The target is a bacterial cytoplasmic protein.

Target sequence: MEQTTNKYGNQYLELAHKASSSHKTEILTTDLCGCFYCEQTFLPSEIEEWIEEKIGETAICPKCGIDSVLSSKFPITDKLFLDKMNKYWF

Starting nanobody (VHH), numbered sequentially along the chain: QVQLQESGGGLVQAGGSLRLSCTTSGFTRISYVISWFRQAPGEEREFVGAIAGVRGKTDYADSVKGRFTISRDNAKNTFYLQMNSLKTEDTAVYYCAKADVHPIVYDEDDYDYWGQGTQVTVSS

Predicted starting complex, target first:
């Protein structure tokens, strides 16, 4: 019996969340970023603030000021993805 | 360096009220959870309640639901535990703790940073 796969299940949302911190190298090498709090997209060059972590740095969204930024490694242009991330984490 | 410091503990009669404070510093993350735990002598530390940092969602242990309220004052970098209708079984050392996670988590092992605790004693 073929199971219907839930697009963006909980494990995937948790994987994406882990990739939303200590990720400066990934963010600076991507062509687009997205925020799962305000659900807007922006260029990496628009990022003005970073949080220093023990290892690496975490981007702050330039639109809303929340530390919820992902690179285009994730489907940040799919509103369903951002909506699910927002609902799951916020 | 994340620091948490509890204050406001003391002796109070049953039925009374007390407000604990958790003064914070060194927070770098915007998305986090602050919780209160308590430990009575000879017992394990138990969850009391928590507040999520971004949207302020709260949750409470059943034993305190309706009597205790968590709030915050961002201007003072302080979280509060308002304890009303206190009972002798609320006697414990109260700790505030922080986790850099969502959603609210309930195990003491999920929390990375802890204060030193403040004693609350409820007399009959």
């Amino acid at each position: 019996m073929e199971q219907t796969t839930n697009k963006y299940g909980n494990q995937y949302l948790e994987l994406a969340h882990k990739a939303s911190s200590s990720h400066k190298t990934e963010i600076l090498t991507t062509d687009l970023c997205g925020c799962f709090y305000c659900e807007q997209t922006f260029l990496p060059s628009e990022i003005e603030e970073w949080i220093e972590e023990k290892i690496g740095e975490t981007a702050i969204c330039p639109k809303c000021g929340i530390d919820s930024v992902l690179s285009s490694k994730f489907p940040i242009t799919d509103k369903l993805f951002l909506d699910k991330m927002n609902k799951y984490w916020f | 360096q994340v620091q948490l410091q509890e204050s406001g503990g003391g002796l109070v009669q049953a039925g009374g009220s007390l407000r604990l404070s958790c003064t914070t510093s060194g927070f770098t993350r915007i998305s986090y959870v602050i919780s209160w735990f308590r430990q009575a002598p000879g017992e394990e530390r138990e969850f009391v309640g928590a507040i999520a940092g971004v949207r302020g969602k709260t949750d409470y242990a059943d034993s305190v639901k309706g009597r205790f309220t968590i709030s915050r004052d961002n201007a003072k970098n302080t979280f509060y535990l308002q304890m009303n209708s206190l009972k002798t079984e609320d006697t414990a050392v109260y700790y505030c703790a922080k986790a850099d996670v969502h959603p609210i988590v309930y195990d003491e092992d999920d929390y990375d940073y802890w204060g030193q605790g403040t004693q609350v004693t409820v007399s009959s």

All structures and binding effects described here are predicted by computation, and none has been measured in a laboratory.

## Trial 1: Ile30→Ala

The binder bearing Ile30→Ala, in CDR1, is predicted to underperform the starting design, which serves as the baseline until a variant improves on it. The replacement cuts a branched hydrophobic side chain down to a methyl group. Neither design can be placed reliably on the target, so no particular contact explains the loss.

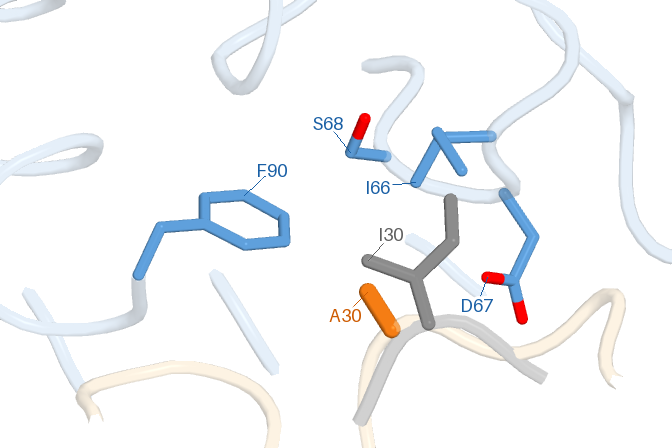
Ile30→Ala, with the old binder laid onto the new pose, showing the old side chain in gray, the new one in orange and target Ile66, Asp67, Ser68 and Phe90 in blue. Only one of the repeated predictions is pictured each time, with dashes for its possible hydrogen bonds; the discussion ignores those that don't recur across predictions.

## Trial 2: His102→Tyr

Put simply, His102→Tyr is expected to make this binder stick to the target less tightly. In CDR3, an imidazole ring gives way to a larger phenol. The binding geometry is uncertain with either ring, leaving the cause open, and His102 stays.

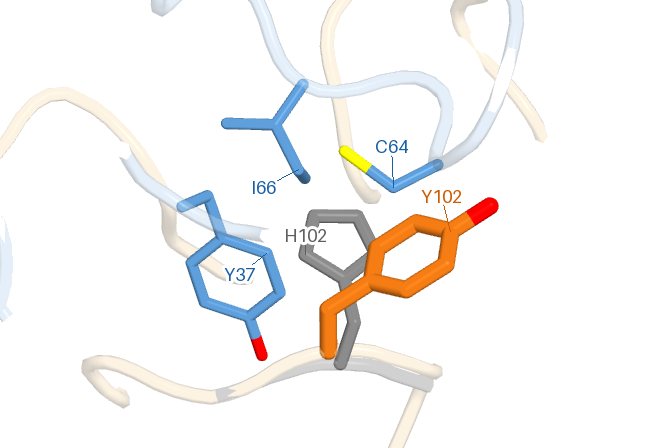
His102→Tyr near target Tyr37, Cys64 and Ile66, with the old binder superposed on the new pose.

## Trial 3: Ser31→Asn

Ser31→Asn is computed to be unfavorable for binding. It exchanges a small hydroxyl side chain in CDR1 for a bulkier amide, but again there is no dependable model of the complex to interpret. The starting design remains the baseline.

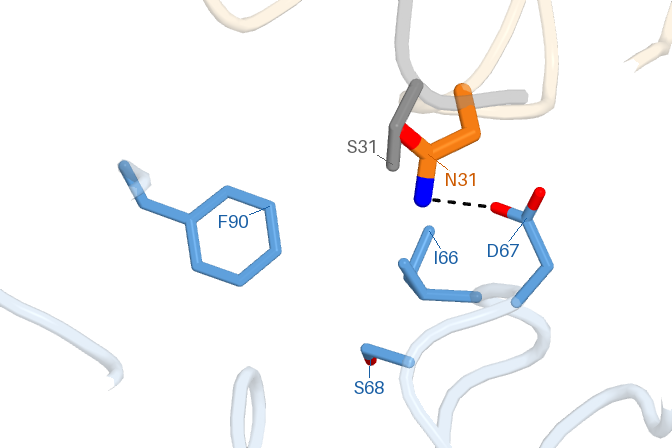
Ser31→Asn beside target Ile66, Asp67, Ser68 and Phe90.

## Trial 4: Pro103→Arg

The Pro103→Arg variant's predicted engagement with the target intensifies. A defined complex now emerges, in which Arg103 of CDR3 forms a salt bridge with target Glu14, hydrogen-bonds to target Tyr88 and lies against both Tyr88 and Trp89.

Arginine plausibly suits this helical patch because its long stem can rest on aromatic rings while its charged tip reaches polar partners. Removing proline also frees a backbone NH and relaxes a constraint on the loop. This variant becomes the baseline.

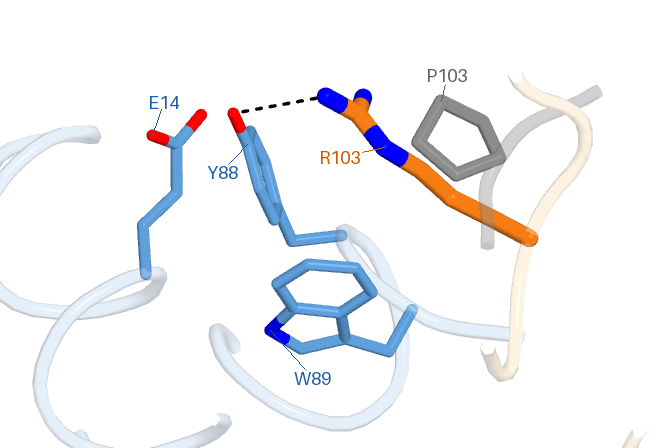
Pro103→Arg with target Glu14, Tyr88 and Trp89.

## Trial 5: Ser31→Gly

Carrying Ser31→Gly, the binder is predicted to attach to the target much more firmly. Ser31 hydrogen-bonds to target Asp67 through both its backbone and its hydroxyl. Glycine keeps only the backbone interaction, while binder His102 gains close contact with the same aspartate.

A side-chain hydrogen bond is thus not always worth keeping. The small size and flexibility of glycine may let CDR1 and CDR3 settle more closely around this target loop. Gly31 joins Arg103 in the baseline.

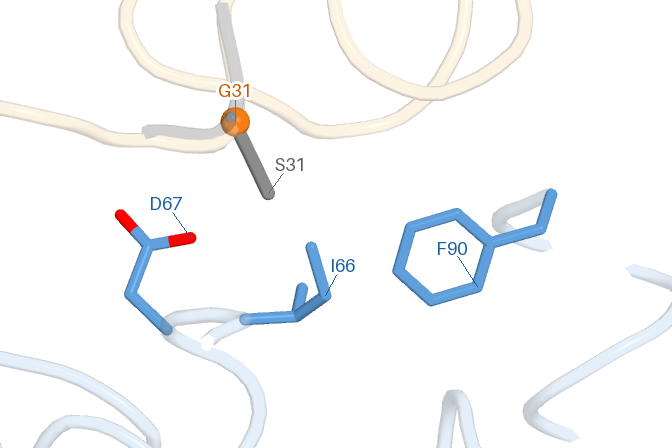
Ser31→Gly beside target Ile66, Asp67 and Phe90.

## Trial 6: Ile30→Gln

It seems from the prediction that Ile30→Gln, when placed in the baseline, is strongly unfavorable to binding. Ile30 nestles against target Ile66 and Asp67, and its backbone hydrogen-bonds to Asp67. With glutamine, the binder no longer has a well-defined position. A flexible, polar amide is probably a poor substitute for a compact hydrocarbon next to the target's isoleucine, and Ile30 is retained.

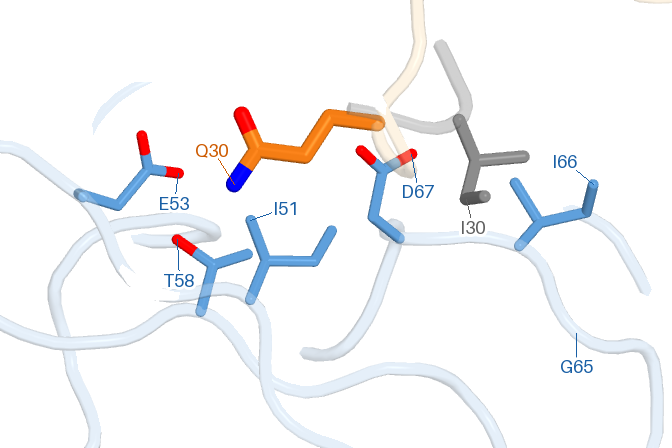
Ile30→Gln laid onto the earlier design's pose, among target Ile51, Glu53, Ile66 and Asp67.

## Trial 7: Gly31→Asn

The binder bearing Gly31→Asn is modelled to underperform the baseline by a wide margin. Gly31 offers a backbone hydrogen bond to target Asp67, whereas the variant yields no trustworthy arrangement on the target. Asparagine now trails both serine and glycine here, which suggests that the position favors the least possible bulk. Gly31 stays.

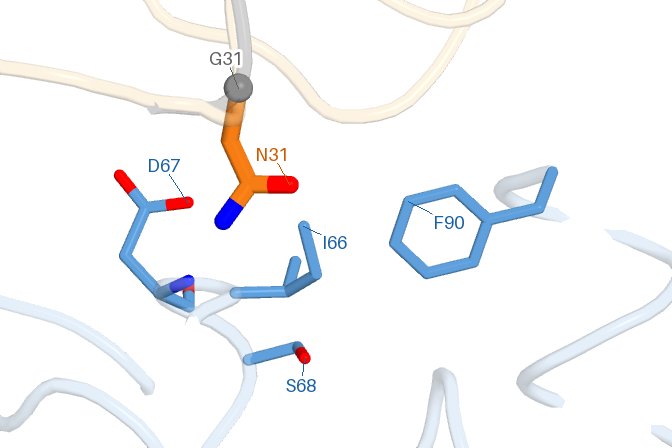
Gly31→Asn superposed on the earlier design's pose, near target Ile66, Asp67, Ser68 and Phe90.

## Trial 8: Arg29→Asn

Put simply, Arg29→Asn is predicted to make this binder stick far less tightly. Arg29, in CDR1, rests against target Ile51 and forms salt bridges with target Glu53 and Asp67. The variant's placement is too uncertain to assign contacts, but a short, neutral side chain presumably lacks both the reach and the charge to serve this acidic patch. The baseline keeps Arg29.

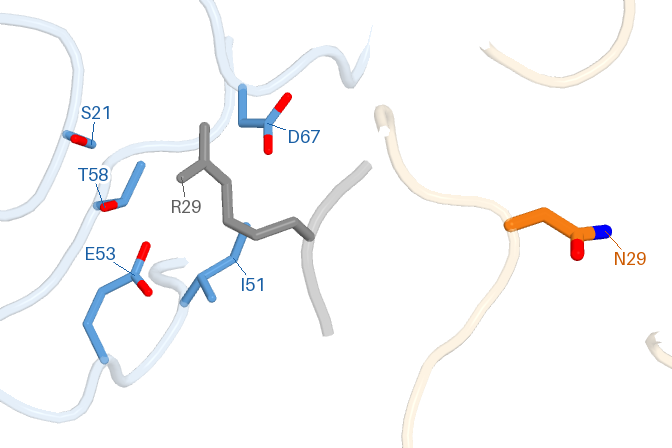
Arg29→Asn laid onto the earlier design's pose, with target Ile51, Glu53 and Asp67.

## Trial 9: Arg103→Lys

Arg103→Lys is unfavorable for predicted binding. In the current baseline, Arg103 no longer pairs with target Glu14. It lies against target Tyr88 and Trp89, hydrogen-bonds to the side chain and backbone of Tyr88, and shares a backbone-to-backbone hydrogen bond with Trp89.

Lysine preserves the packing and the bond to the Tyr88 side chain, but loses the links to the target's backbone. Positive charge alone appears insufficient, perhaps because the broad guanidinium group donates hydrogen bonds in a geometry that an amine cannot match. Arg103 is retained.

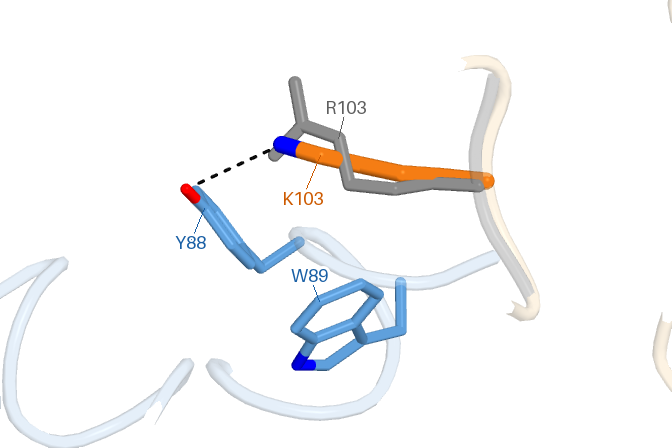
Arg103→Lys against target Tyr88 and Trp89.

## Trial 10: Arg103→Phe

The Arg103→Phe variant's engagement with the target is expected to fade sharply. A phenyl ring might look a natural partner for target Tyr88 and Trp89, yet no reliable complex results. Phenylalanine cannot reproduce arginine's side-chain hydrogen bonds to Tyr88, which may account for part of the loss. The baseline is unchanged.

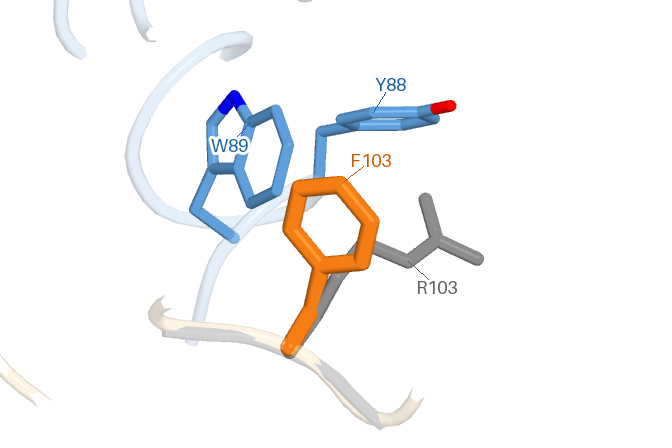
Arg103→Phe superposed on the earlier design's pose, beside target Tyr88 and Trp89.

## Trial 11: Arg103→Met

Carrying Arg103→Met, the binder is computed to attach much less firmly. Methionine keeps much of arginine's length and flexibility but has neither its charge nor its side-chain donors for target Tyr88, and the binder's orientation becomes uncertain. A long, pliable chain apparently needs a polar tip at this site, so Arg103 stays.

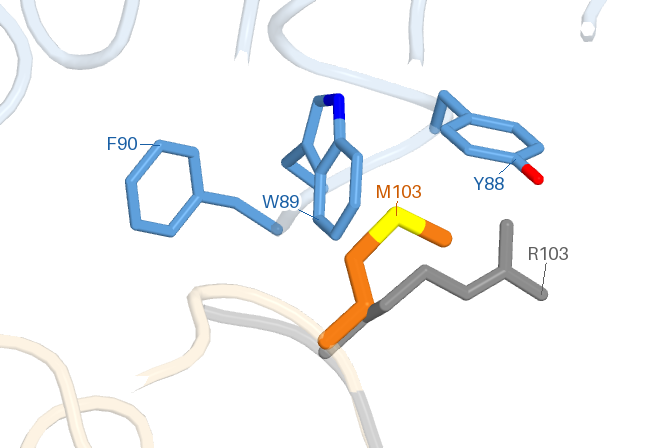
Arg103→Met laid onto the earlier design's pose, near target Tyr88, Trp89 and Phe90.

## Trial 12: Gly53→Ser

It seems that Gly53→Ser, when placed in the baseline, is favorable to predicted binding. This CDR2 position makes no persistent contact with the target as either glycine or serine, so the contacts do not explain the gain. Serine may restrict the loop and steady the neighboring binder residues, though that is conjecture. Ser53 is carried forward with Gly31 and Arg103.

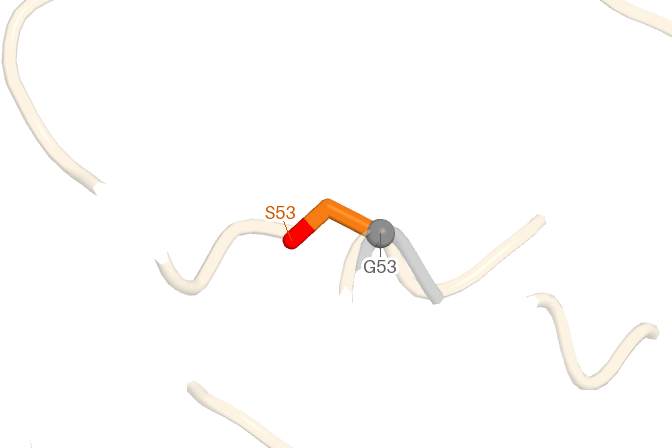
Gly53→Ser, with no target residue near enough to be drawn.

## Trial 13: Ile30→Thr

The binder bearing Ile30→Thr is predicted to underperform the baseline. Threonine keeps the backbone hydrogen bond to target Asp67 and adds bonds to that residue's side chain and backbone, while binder Arg29 also gains packing against it. However, the snug contact of Ile30 with target Ile66 and Asp67 disappears.

Polar groups must shed water before they can pair, so the new bonds may return too little to pay for the lost hydrophobic contact. Ile30 remains.

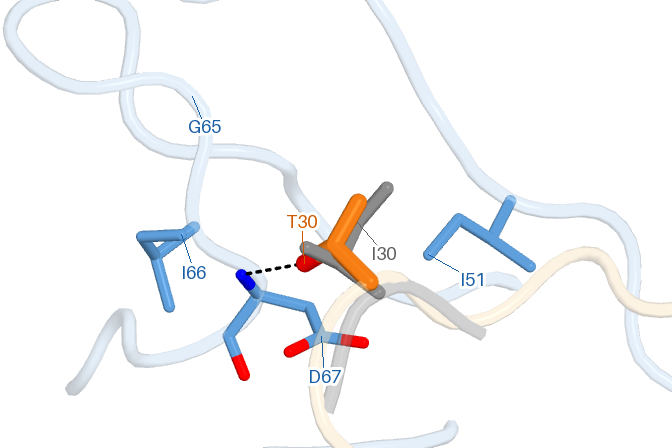
Ile30→Thr among target Ile51, Gly65, Ile66 and Asp67.

## Trial 14: Arg103→Leu

Put simply, Arg103→Leu makes the modelled binder stick far less tightly. Leucine still touches target Trp89, but the backbone bond to that residue and all contact with target Tyr88 are gone. Binder His102 also loses its hydrogen bond to the backbone of target Asp67, suggesting that residue 103 helps position its neighbor. The replacement is not kept.

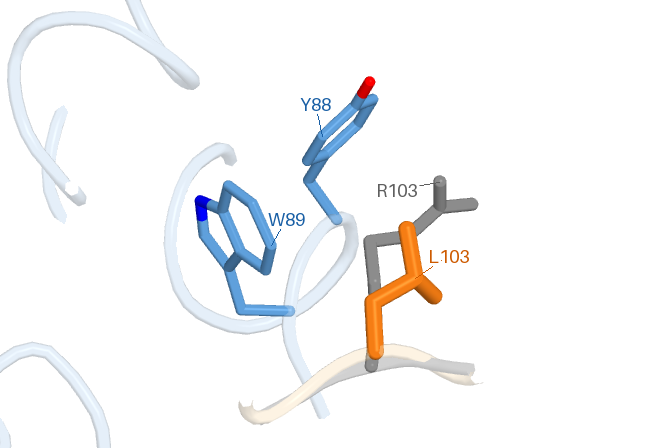
Arg103→Leu beside target Tyr88 and Trp89.

## Trial 15: Arg29→Tyr

Arg29→Tyr is predicted to be highly unfavorable for binding. Tyrosine is large and can donate a hydrogen bond, but it cannot replace the salt bridges to target Glu53 and Asp67, and the variant finds no convincing position on the target. Taken with the asparagine result, this points to a need for positive charge on a long side chain. Arg29 stays.

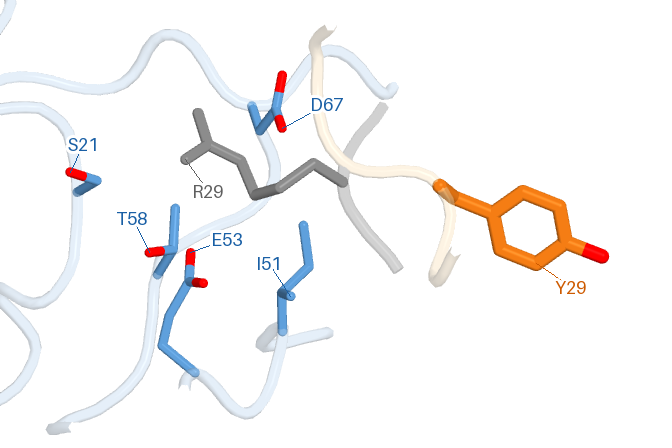
Arg29→Tyr superposed on the earlier design's pose, with target Ile51, Glu53 and Asp67.

## Trial 16: His102→Arg

The His102→Arg variant's computed engagement with the target fades markedly. His102 hydrogen-bonds to target His17 and to the side chain and backbone of target Asp67, while fitting against Asp67, Trp89 and Phe90. Arginine retains most of this, forms a salt bridge with Asp67 and reaches target Phe36. Elsewhere, binder Ile30 gains contact with target Ile60, and binder Val101 loses contact with target His17.

These contacts do not readily explain so large a loss. Burying a longer, charged side chain may be costly in a site that suits a compact ring. His102 is retained.

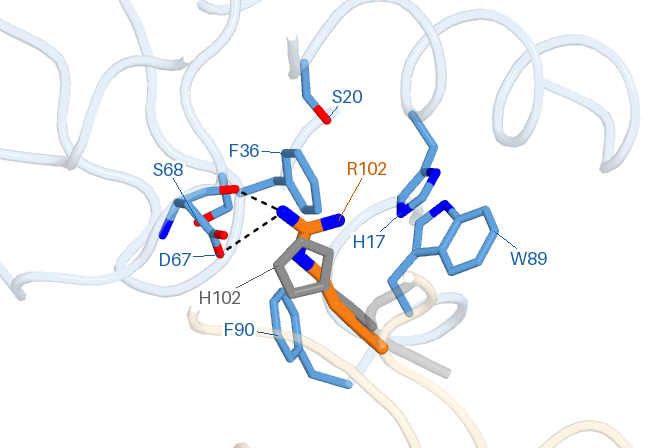
His102→Arg surrounded by target His17, Phe36, Asp67, Trp89 and Phe90.

## Trial 17: Arg103→Pro

Carrying Arg103→Pro, a return to the starting residue, the binder is expected to attach much less firmly. Proline keeps only the packing against target Trp89, having neither a backbone NH nor a polar side chain to donate hydrogen bonds. Binder His102 gains contact with target Phe36 but loses its packing against target Asp67 and its bond to that residue's backbone. As with leucine, the disturbance seems to spread along CDR3, and the baseline keeps Arg103.

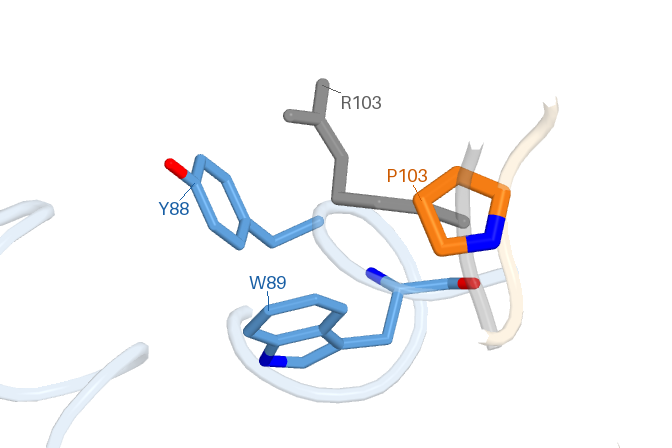
Arg103→Pro against target Tyr88 and Trp89.

## Trial 18: Ile30→Leu

It seems from the model that Ile30→Leu, when placed in the baseline, is unfavorable to binding. Leucine maintains the packing and backbone hydrogen bond with target Asp67, but leans on target Ile60 in place of Ile66. Since leucine and isoleucine are isomers, shape probably matters here as well as hydrophobicity. Ile30 stays.

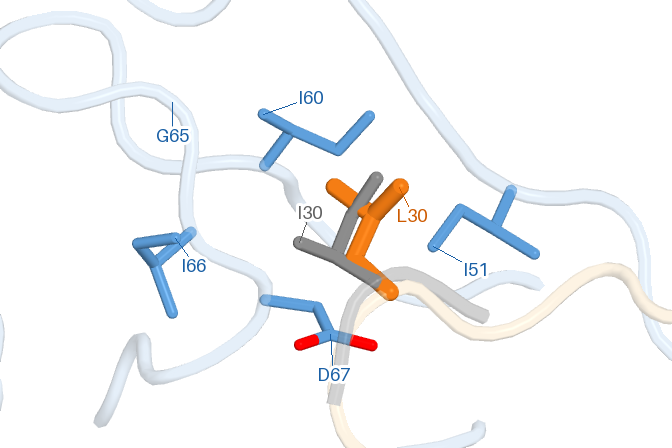
Ile30→Leu among target Ile51, Ile60, Gly65, Ile66 and Asp67.

## The resulting design

The best design overall is Ser31→Gly/Gly53→Ser/Pro103→Arg. It is predicted to bind far better than the starting nanobody, and its interface is modelled with confidence.

Final sequence: QVQLQESGGGLVQAGGSLRLSCTTSGFTRIGYVISWFRQAPGEEREFVGAIASVRGKTDYADSVKGRFTISRDNAKNTFYLQMNSLKTEDTAVYYCAKADVHRIVYDEDDYDYWGQGTQVTVSS

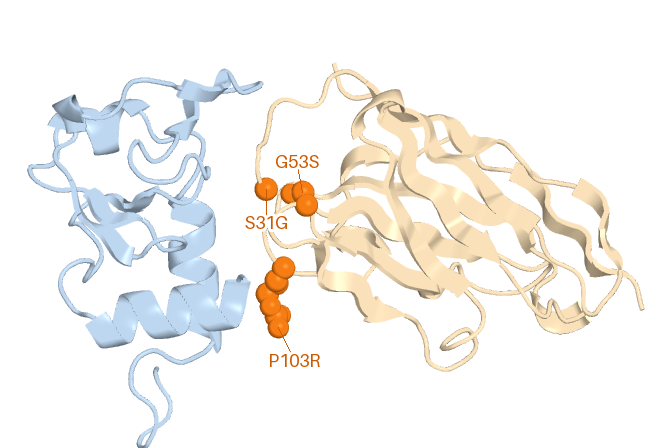
The whole final complex, with the target in pale blue, the binder in pale orange and the side chains that differ from the start as orange spheres.

## What this target wants from a binder

The predictions favor a binder that surrounds target Asp67 and engages the aromatic run of Tyr88, Trp89 and Phe90. In CDR1, they favor a long cation, Arg29, for target Glu53 and Asp67; a β-branched hydrophobe, Ile30, against target Ile66; and a minimal residue, Gly31. The backbones of binder residues 30 and 31 both hydrogen-bond to Asp67.

In CDR3, the preference is for the compact, polar ring of His102, which links target His17 and Asp67, and for Arg103, which combines packing with hydrogen bonds at target Tyr88 and Trp89. In CDR2, Ser53 is favored over glycine without a lasting contact of its own.

Other binder residues complete the modelled interface, although their preferences are untested. Val101 meets target His17 and Trp89, and Val54 meets target Tyr37, Ile66 and Phe90. Arg55 also rests on Tyr37 and, like Lys57, hydrogen-bonds to the backbone of Phe90.

The predictions disfavor neutral replacements at binder position 29, smaller, polar or differently branched ones at 30, added bulk at 31, larger side chains at 102 and nonpolar residues at 103, where even lysine falls short. They also caution against gaining a hydrogen bond or salt bridge to Asp67 at the expense of fit.